The starting design is a 63-residue minibinder that lays its second and third helices against a Cytophagaceae heme oxygenase.

Target: MLLDKIKQQTAENHAAMENSNLMKPVMNRELNLESYRKILIKFYGFFQPLENSIHRFTDILNYLPDLETRRKSSTIKEDLQRLGYKSEINLCTDLPEITTSSQAMGCLYVMEGSTLGGRMISRIIKESLLIEMDSGVSFFSGYGEETGKKWKLFCEALKEYSLAANDDNTIINAANETFIKFKNWVESEPNDL

Starting design: MKKSLKELYEESMEIVEEFKDENDDDDDGDEELWDVLFPLFERWIENGFSASAFYLFAQDVFE

A model of the two together, with the target as the first chain:
Amino acid sequence: MLLDKIKQQTAENHAAMENSNLMKPVMNRELNLESYRKILIKFYGFFQPLENSIHRFTDILNYLPDLETRRKSSTIKEDLQRLGYKSEINLCTDLPEITTSSQAMGCLYVMEGSTLGGRMISRIIKESLLIEMDSGVSFFSGYGEETGKKWKLFCEALKEYSLAANDDNTIINAANETFIKFKNWVESEPNDL
Amino acid sequence: MKKSLKELYEESMEIVEEFKDENDDDDDGDEELWDVLFPLFERWIENGFSASAFYLFAQDVFE
Repeated sequence: MLLDKIKQQTAENHAAMENSNLMKPVMNRELNLESYRKILIKFYGFFQPLENSIHRFTDILNYLPDLETRRKSSTIKEDLQRLGYKSEINLCTDLPEITTSSQAMGCLYVMEGSTLGGRMISRIIKESLLIEMDSGVSFFSGYGEETGKKWKLFCEALKEYSLAANDDNTIINAANETFIKFKNWVESEPNDL
Repeated sequence: MKKSLKELYEESMEIVEEFKDENDDDDDGDEELWDVLFPLFERWIENGFSASAFYLFAQDVFE
């Protein structure tokens, strides 16, 4: 019920994010090291503060006890360091509102759902840049062969949360806000500190 | 000339289901399933559909 509804009602904003100028070099197979680092810088700037906001809602652990084992924004920073980028990274301040666990779950839907697409993209990145193994591509590689299993477990957690909280519109609205604000962030001008 | 999204979705799911039947595998972390999904991804892009459309299909596969 929620899973079909959230997929349907977020699809347009999801597609808009994937069509951003930031992501076009990946799909066009025109990626180089400089454009890949720009992707990682923008992803870190959004995902790091979003992750911190989500993780303050510890009641999520009642539904998703493996949250601490799930993909971390620090992996993006590690990838950047392996690629020779050690400068400061600007953080997004215009984030989705997260003041309830329902909003946190909606944001997490976007972050966890991106791991499937991330695994596809990681193969393109490796082919485009001739990166062996997961050196510099750990974030997009996600959970490797466990990515499908992690997604299934998240979907089960989301269904259980939906039944208990009865707050599906809040979850869907937060997911849409995440896509919208992420797109706005990736399209914004670079800002050095 | 090009397949519709519905046609491509149904054909792609049929391929995935045939692979699962032939492998008799209870483990949903199977690396071989990803080897099926990568060529399907390319096929969806070649038919003019977005990467995000395929990601939603992949989500259905693992749900």

The binder's Trp34, Leu37, Phe38, Phe41, Phe54 and Tyr55 gather around the target's Met120. Further along, binder residues Gln59 and Phe62 rest on the target's Leu116, and salt bridges line the edges. All structures and binding effects here are computed, not measured.

Each candidate is compared with the template, the best design so far. Mutated residues always belong to the binder, and the partners they touch belong to the target.

## Candidate 1

Q: Phe38 touches Met120 and Arg123; Tyr55 touches His14, Glu18, Gly117 and Met120; Ala58 grazes Leu116; and Phe62 meets Leu116 and Gly148. What does Phe38→Tyr/Tyr55→Phe/Ala58→Val/Phe62→Tyr do?

A: The predicted effect is negative. Both new tyrosines keep the old partners and Val58 reaches Leu116, but Phe55 loses Glu18 and the binder's Phe41 leaves the target's Met27. No single mutation can be blamed.

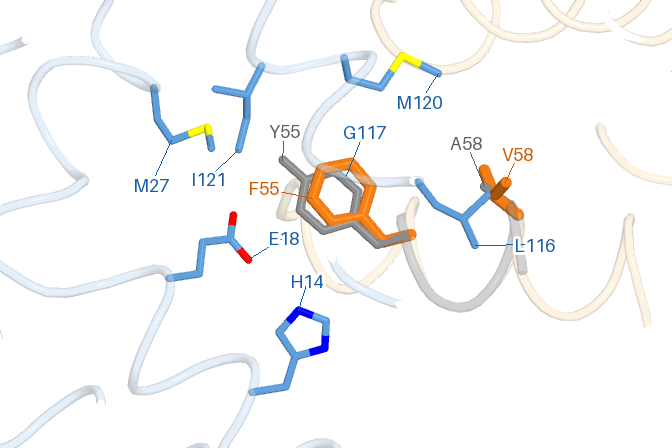
Tyr55→Phe/Ala58→Val near the target's His14, Leu116 and Met120, with old side chains gray, new ones orange and target residues blue. Dashes in these pictures mark polar contacts in a single prediction; the discussion ignores those that don't recur across predictions.

## Candidate 2

Q: Phe38 lies against Met120 and Arg123. How does Phe38→Val fare?

A: It is predicted to bind more weakly, and no reliable pose emerges. Valine is probably too short to replace the ring's broad contact.

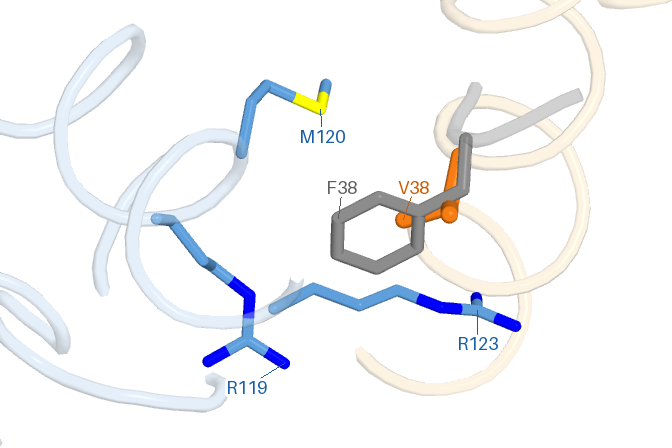
Phe38→Val with the target's Arg119, Met120 and Arg123.

## Candidate 3

Q: Gln59 touches Leu116 and Trp151, and its backbone hydrogen-bonds to Trp151. What follows from Gln59→Trp?

A: Weaker binding is predicted. The indole adds contacts with Lys7, His14, Tyr109 and Gly113, but the hydrogen bond to Trp151 gives way to one with Gly113's backbone. The original bond may matter more than extra contact.

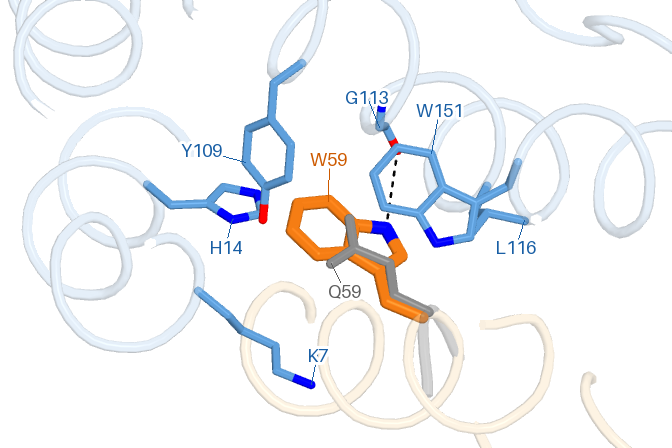
Gln59→Trp among the target's Tyr109, Gly113, Leu116 and Trp151.

## Candidate 4

Q: Asp28 has no steady partner, Leu37 touches Met120, Phe41 touches Met27 and Met120, and Phe62 meets Leu116 and Gly148. What about Asp28→Glu/Leu37→Ala/Phe41→Ala/Phe62→Leu?

A: This candidate is predicted to bind far more weakly, and its placement is uncertain. Shrinking three hydrophobic side chains together probably hollows out the interface.

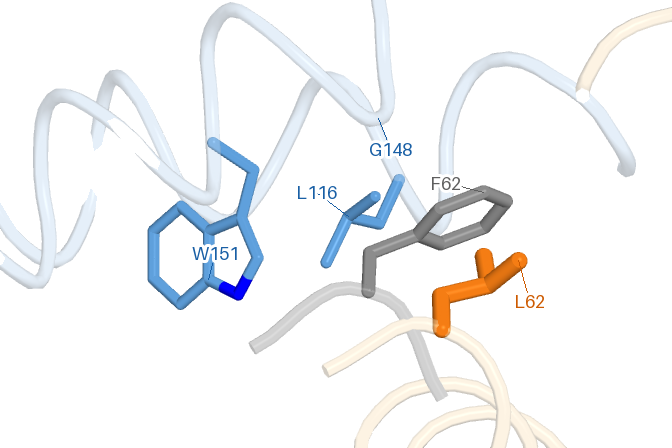
Phe62→Leu with the target's Leu116, Gly148 and Trp151.

## Candidate 5

Q: Asp28→Glu/Phe41→Leu/Gln59→Leu/Phe62→Leu alters a loop residue without partners, the rings on Met27/Met120 and Leu116/Gly148, and the glutamine on Leu116 and Trp151. What happens?

A: The predicted effect is negative. Leu41 loses Met27, Leu62 loses Gly148, and Leu59 touches Lys7 and Trp151 without the hydrogen bond. The binder's Glu63 also loses its salt bridge to Lys7. Any of these losses could contribute.

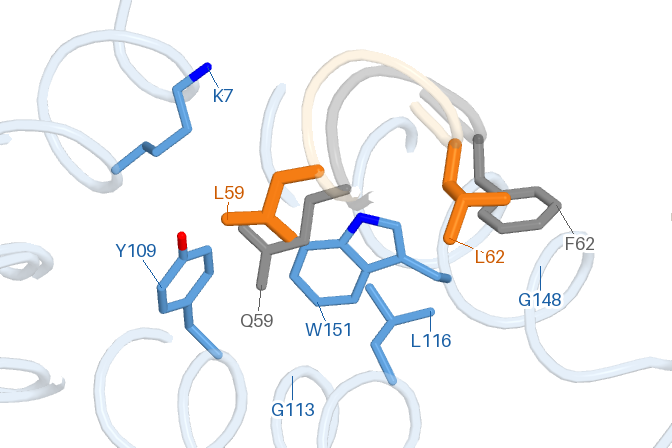
Gln59→Leu/Phe62→Leu near the target's Lys7, Leu116, Gly148 and Trp151.

## Candidate 6

Q: How does Gln59→Asp compare with the glutamine on Leu116 and Trp151?

A: It is predicted to bind more weakly. Aspartate touches only Trp151 and, like tryptophan and leucine, lacks the hydrogen bond to it. A short, charged side chain probably suits this partly hydrophobic site poorly.

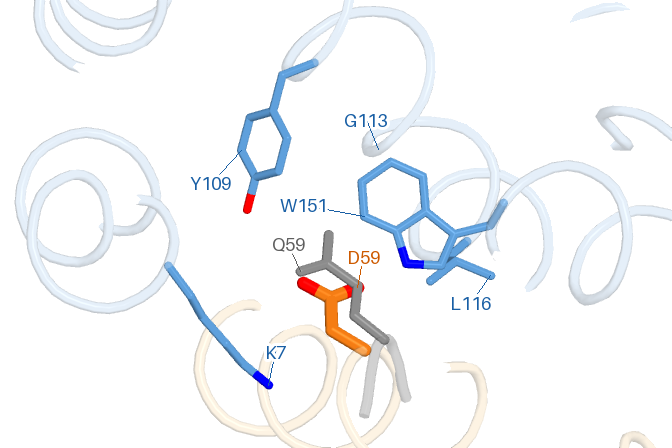
Gln59→Asp near the target's Leu116 and Trp151.

## Candidate 7

Q: Glu31 forms a salt bridge with Arg119 but sits near the like-charged Glu145. What does Glu31→Asp do?

A: Predicted binding is about the same. Asp31 loses the bridge and rests against Glu145, suggesting that the bridge contributes little.

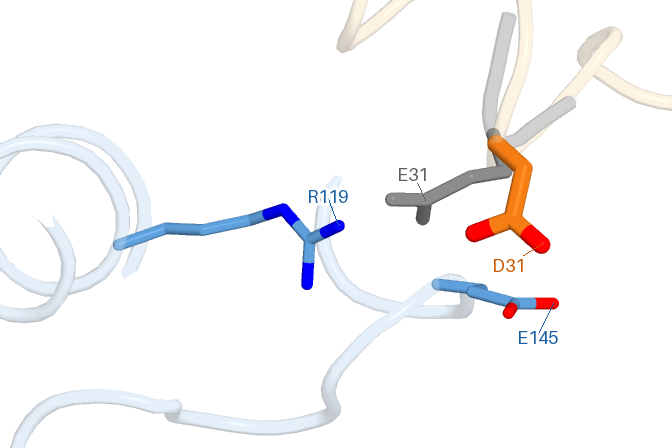
Glu31→Asp with the target's Arg119 and Glu145.

## Candidate 8

Q: Gly29 has no steady partner, Glu31 bridges to Arg119, Tyr55 spans His14, Glu18, Gly117 and Met120, and Ala58 grazes Leu116. How does Gly29→Phe/Glu31→Lys/Tyr55→Phe/Ala58→Leu fare?

A: It is predicted to bind more tightly and becomes the template. Leu58 reaches Leu116 and Met120, Phe55 trades His14 for Ile121, and Phe29 finds no partner. Lys31 lies against Glu145, while the binder's Asp30 gains a salt bridge to Lys149. Fuller hydrophobic packing and better charge matching are plausible reasons, though no mutation is isolated.

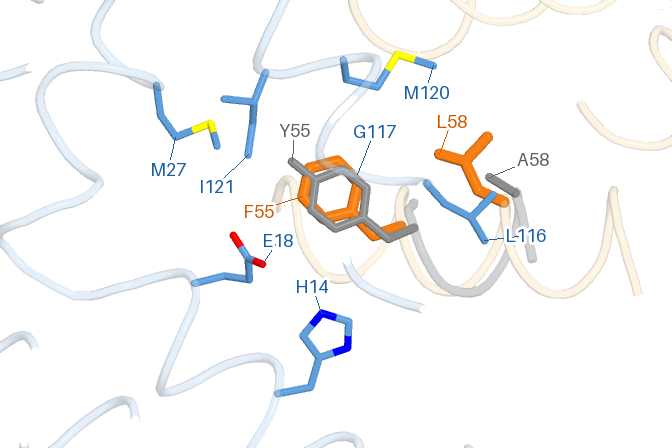
Tyr55→Phe/Ala58→Leu near the target's Leu116, Met120 and Ile121.

## Candidate 9

Q: Lys31 touches Glu145; Phe38 touches Arg119, Met120 and Arg123; Leu58 meets Leu116 and Met120; and Asp60 pairs with Lys7. What follows from Lys31→Arg/Phe38→Leu/Leu58→Arg/Asp60→Asn?

A: Much weaker binding is predicted, with no dependable pose. Possible causes include losing the ring, placing a charge against hydrophobic residues and removing the acid opposite Lys7.

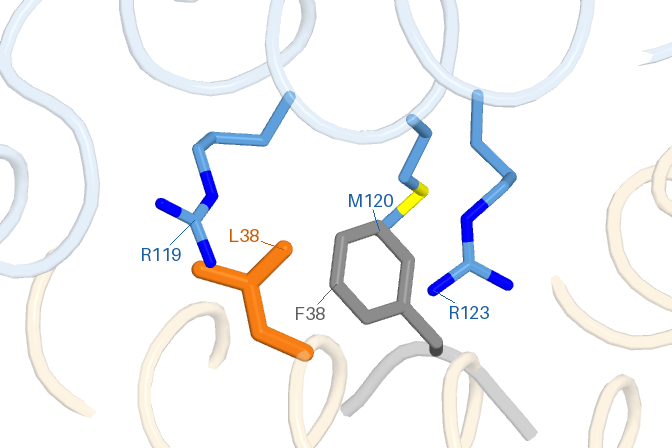
Phe38→Leu with the target's Arg119, Met120 and Arg123.

## Candidate 10

Q: Pro39, in the second helix, makes no lasting target contact. What does Pro39→Lys do?

A: The predicted effect is positive, and this becomes the template. Lys39 has no partner either, but neighboring Phe38 gains the target's Ile124, while a few contacts elsewhere lapse. Proline interrupts a helix's backbone hydrogen bonding, so replacing it may let this helix sit better.

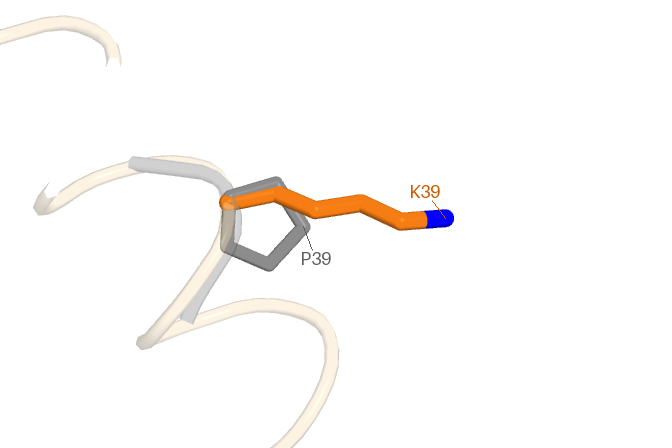
Pro39→Lys, with no target residue close enough to draw.

## Candidate 11

Q: Lys31 rests against Glu145. What about Lys31→His?

A: Predicted binding barely changes, so lysine stays. His31 hydrogen-bonds to Glu145, and this edge position seems to accept varied polar side chains.

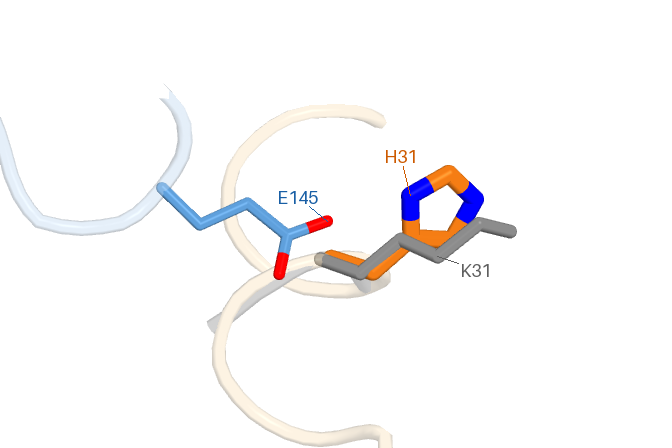
Lys31→His beside the target's Glu145.

## Candidate 12

Q: Glu42 forms a salt bridge with Arg29, and Leu56 brushes Ala11 and His14. How does Glu42→Tyr/Leu56→Phe fare?

A: The pair is predicted to bind more weakly. Tyr42 hydrogen-bonds to Glu127, and Phe56 settles on Lys7, Ala11 and His14. However, the binder's Phe38 loses Ile124, and its Gln59 loses Lys7 and a hydrogen bond to Tyr109. The added rings may displace useful neighbors.

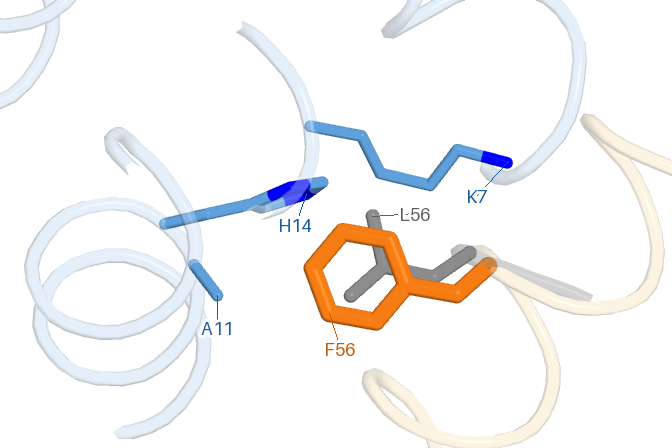
Leu56→Phe with the target's Lys7, Ala11 and His14.

## Candidate 13

Q: Asp30 pairs with Lys149, Lys31 touches Glu145, and Asp35 pairs with Arg123. Gln59 touches Lys7 and Leu116 and hydrogen-bonds to Tyr109 and Trp151. What does Asp30→Glu/Lys31→His/Asp35→Glu/Gln59→Asp do?

A: The predicted effect is strongly negative. Glu35 keeps its bridge and His31 bonds to Glu145, but Glu30 loses Lys149 and Asp59 retains only a contact with Trp151. Gln59→Asp was unfavorable alone, so it probably explains part of the drop.

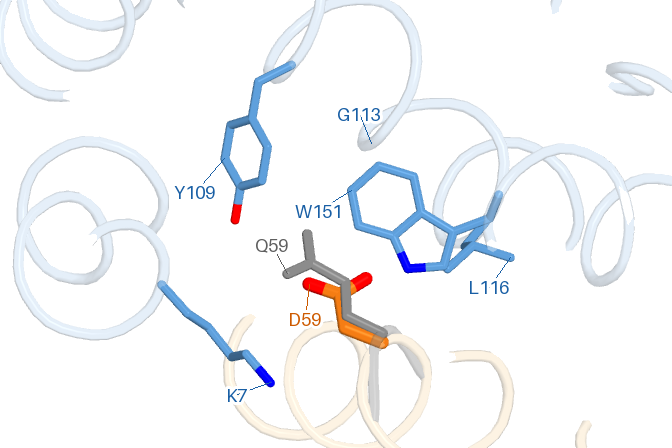
Gln59→Asp near the target's Lys7, Tyr109, Leu116 and Trp151.

## Candidate 14

Q: Lys31 touches Glu145; Phe38 covers Met120, Arg123 and Ile124; Gln59 bonds to Tyr109 and Trp151; and Phe62 meets Leu116 and Gly148. What follows from Lys31→Glu/Phe38→Lys/Gln59→Lys/Phe62→Tyr?

A: Far weaker binding is predicted. Glu31 bridges to Arg119 and Arg123, and Tyr62 keeps the old partners. Lys38 pairs with Glu127 but loses Arg123 and Ile124 and nears the like-charged Arg29, while Lys59 loses the hydrogen bond to Trp151. New salt bridges apparently cannot offset these changes.

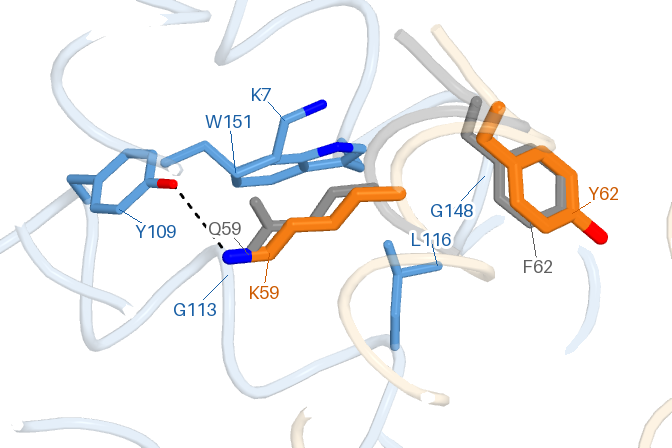
Gln59→Lys/Phe62→Tyr near the target's Tyr109, Leu116, Gly148 and Trp151.

## Candidate 15

Q: Glu42 pairs with Arg29, while Phe49, in a loop, has no steady partner. What about Glu42→Gln/Phe49→Ile?

A: This candidate is predicted to bind more tightly and becomes the template. Gln42 only grazes Arg29, and Ile49 makes no lasting contact. The contacts do not explain the gain.

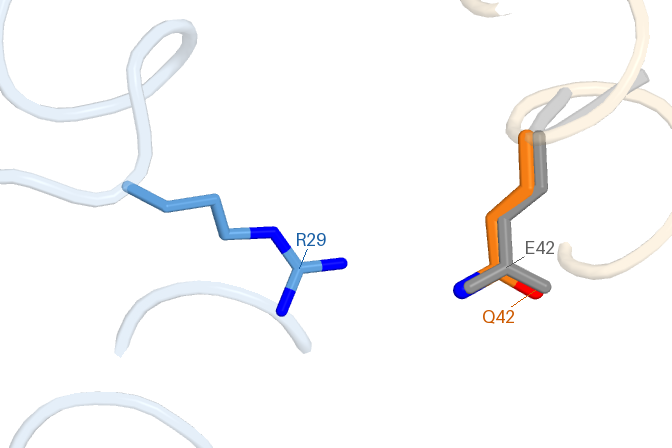
Glu42→Gln beside the target's Arg29.

## Candidate 16

Q: Asp21 has no steady partner. Glu63 touches Leu3 and Cys155 and bridges to Lys7, near the like-charged Asp4. How does Asp21→Glu/Glu63→Gln fare?

A: The predicted effect is about neutral. Glu21 stays clear of the target, and Gln63 keeps only Leu3. Losing an attraction and a repulsion together may balance out.

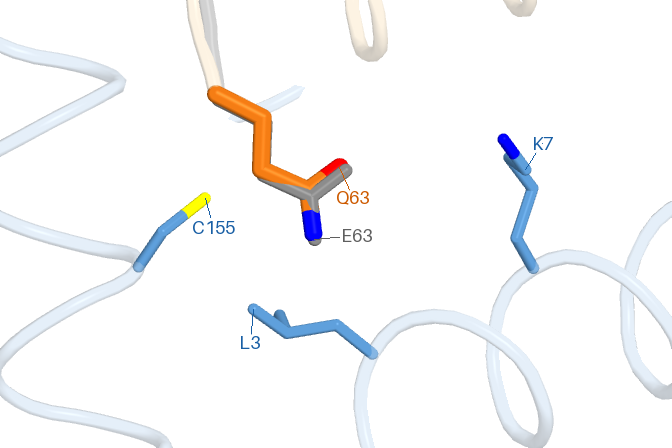
Asp21→Glu/Glu63→Gln, shown at position 63 with the target's Leu3, Lys7 and Cys155.

## Candidate 17

Q: Glu63 sits by Leu3, Asp4, Lys7 and Cys155. What does Glu63→Gln do alone?

A: Predicted binding holds steady, so glutamate stays. Gln63 touches Leu3 and Cys155, and the charge appears dispensable, perhaps because the binder's Asp60 also pairs with Lys7.

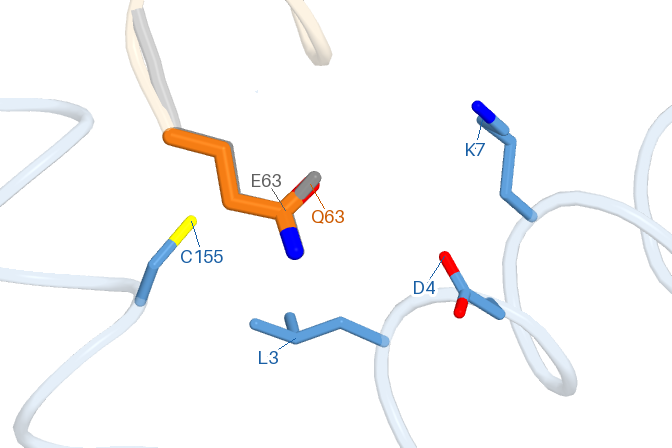
Glu63→Gln among the target's Leu3, Asp4, Lys7 and Cys155.

## Candidate 18

Q: Glu46, in the second helix, has no steady partner. What follows from Glu46→Lys?

A: Little change in binding is predicted, and the template stays. Lys46 also makes no lasting contact, which probably explains why reversing the charge matters so little.

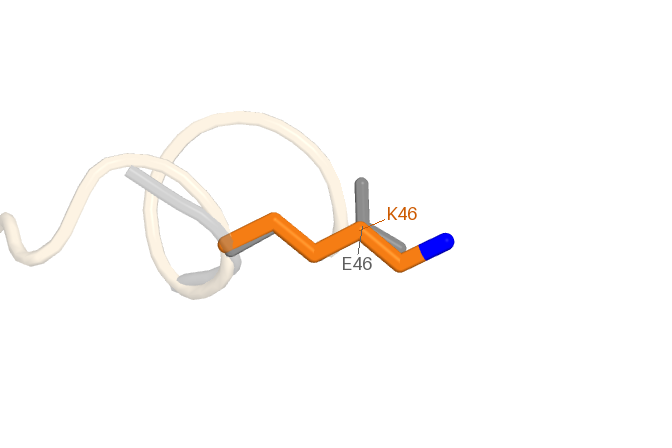
Glu46→Lys, with no target residue near enough to show.

## The final design

The best design is candidate 15, carrying Gly29→Phe/Glu31→Lys/Pro39→Lys/Glu42→Gln/Phe49→Ile/Tyr55→Phe/Ala58→Leu. It is predicted to bind far more tightly than the start, with a confidently modelled interface.

Final design: MKKSLKELYEESMEIVEEFKDENDDDDDFDKELWDVLFKLFQRWIENGISASAFFLFLQDVFE

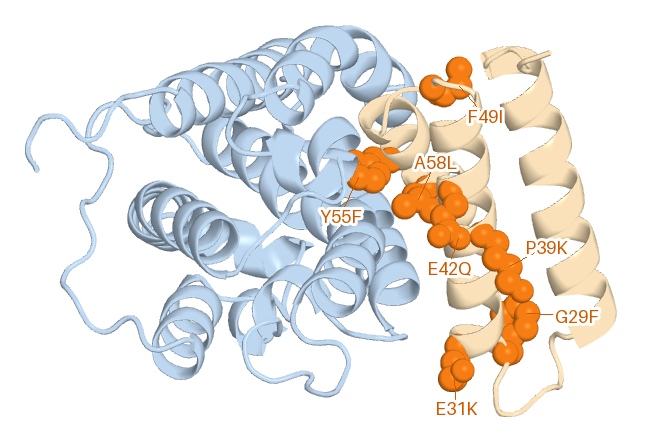
The final complex, with the target pale blue, the binder pale orange and side chains that differ from the start as orange spheres.

## What this target wants

The predictions favor large hydrophobic side chains over the target's Leu116, Met120, Ile121 and Ile124. The binder supplies Trp34, phenylalanines at 38, 41, 54, 55 and 62, and Leu58, although Phe55 and Leu58 arrived in a group and cannot be credited separately. Glutamine is favored at binder position 59, hydrogen-bonding to the target's Tyr109 and Trp151. At binder position 39, lysine is preferred to proline, probably for the helix's sake.

At the edges, the binder's Asp30, Asp35 and Asp60 pair with the target's Lys149, Arg123 and Lys7. Binder positions 31 and 63 tolerate other polar residues, and the salt bridge from position 42 appears unnecessary.

The predictions argue against shrinking the central rings, putting charges into the hydrophobic patch, or replacing the binder's Gln59, even with a side chain that touches more of the target.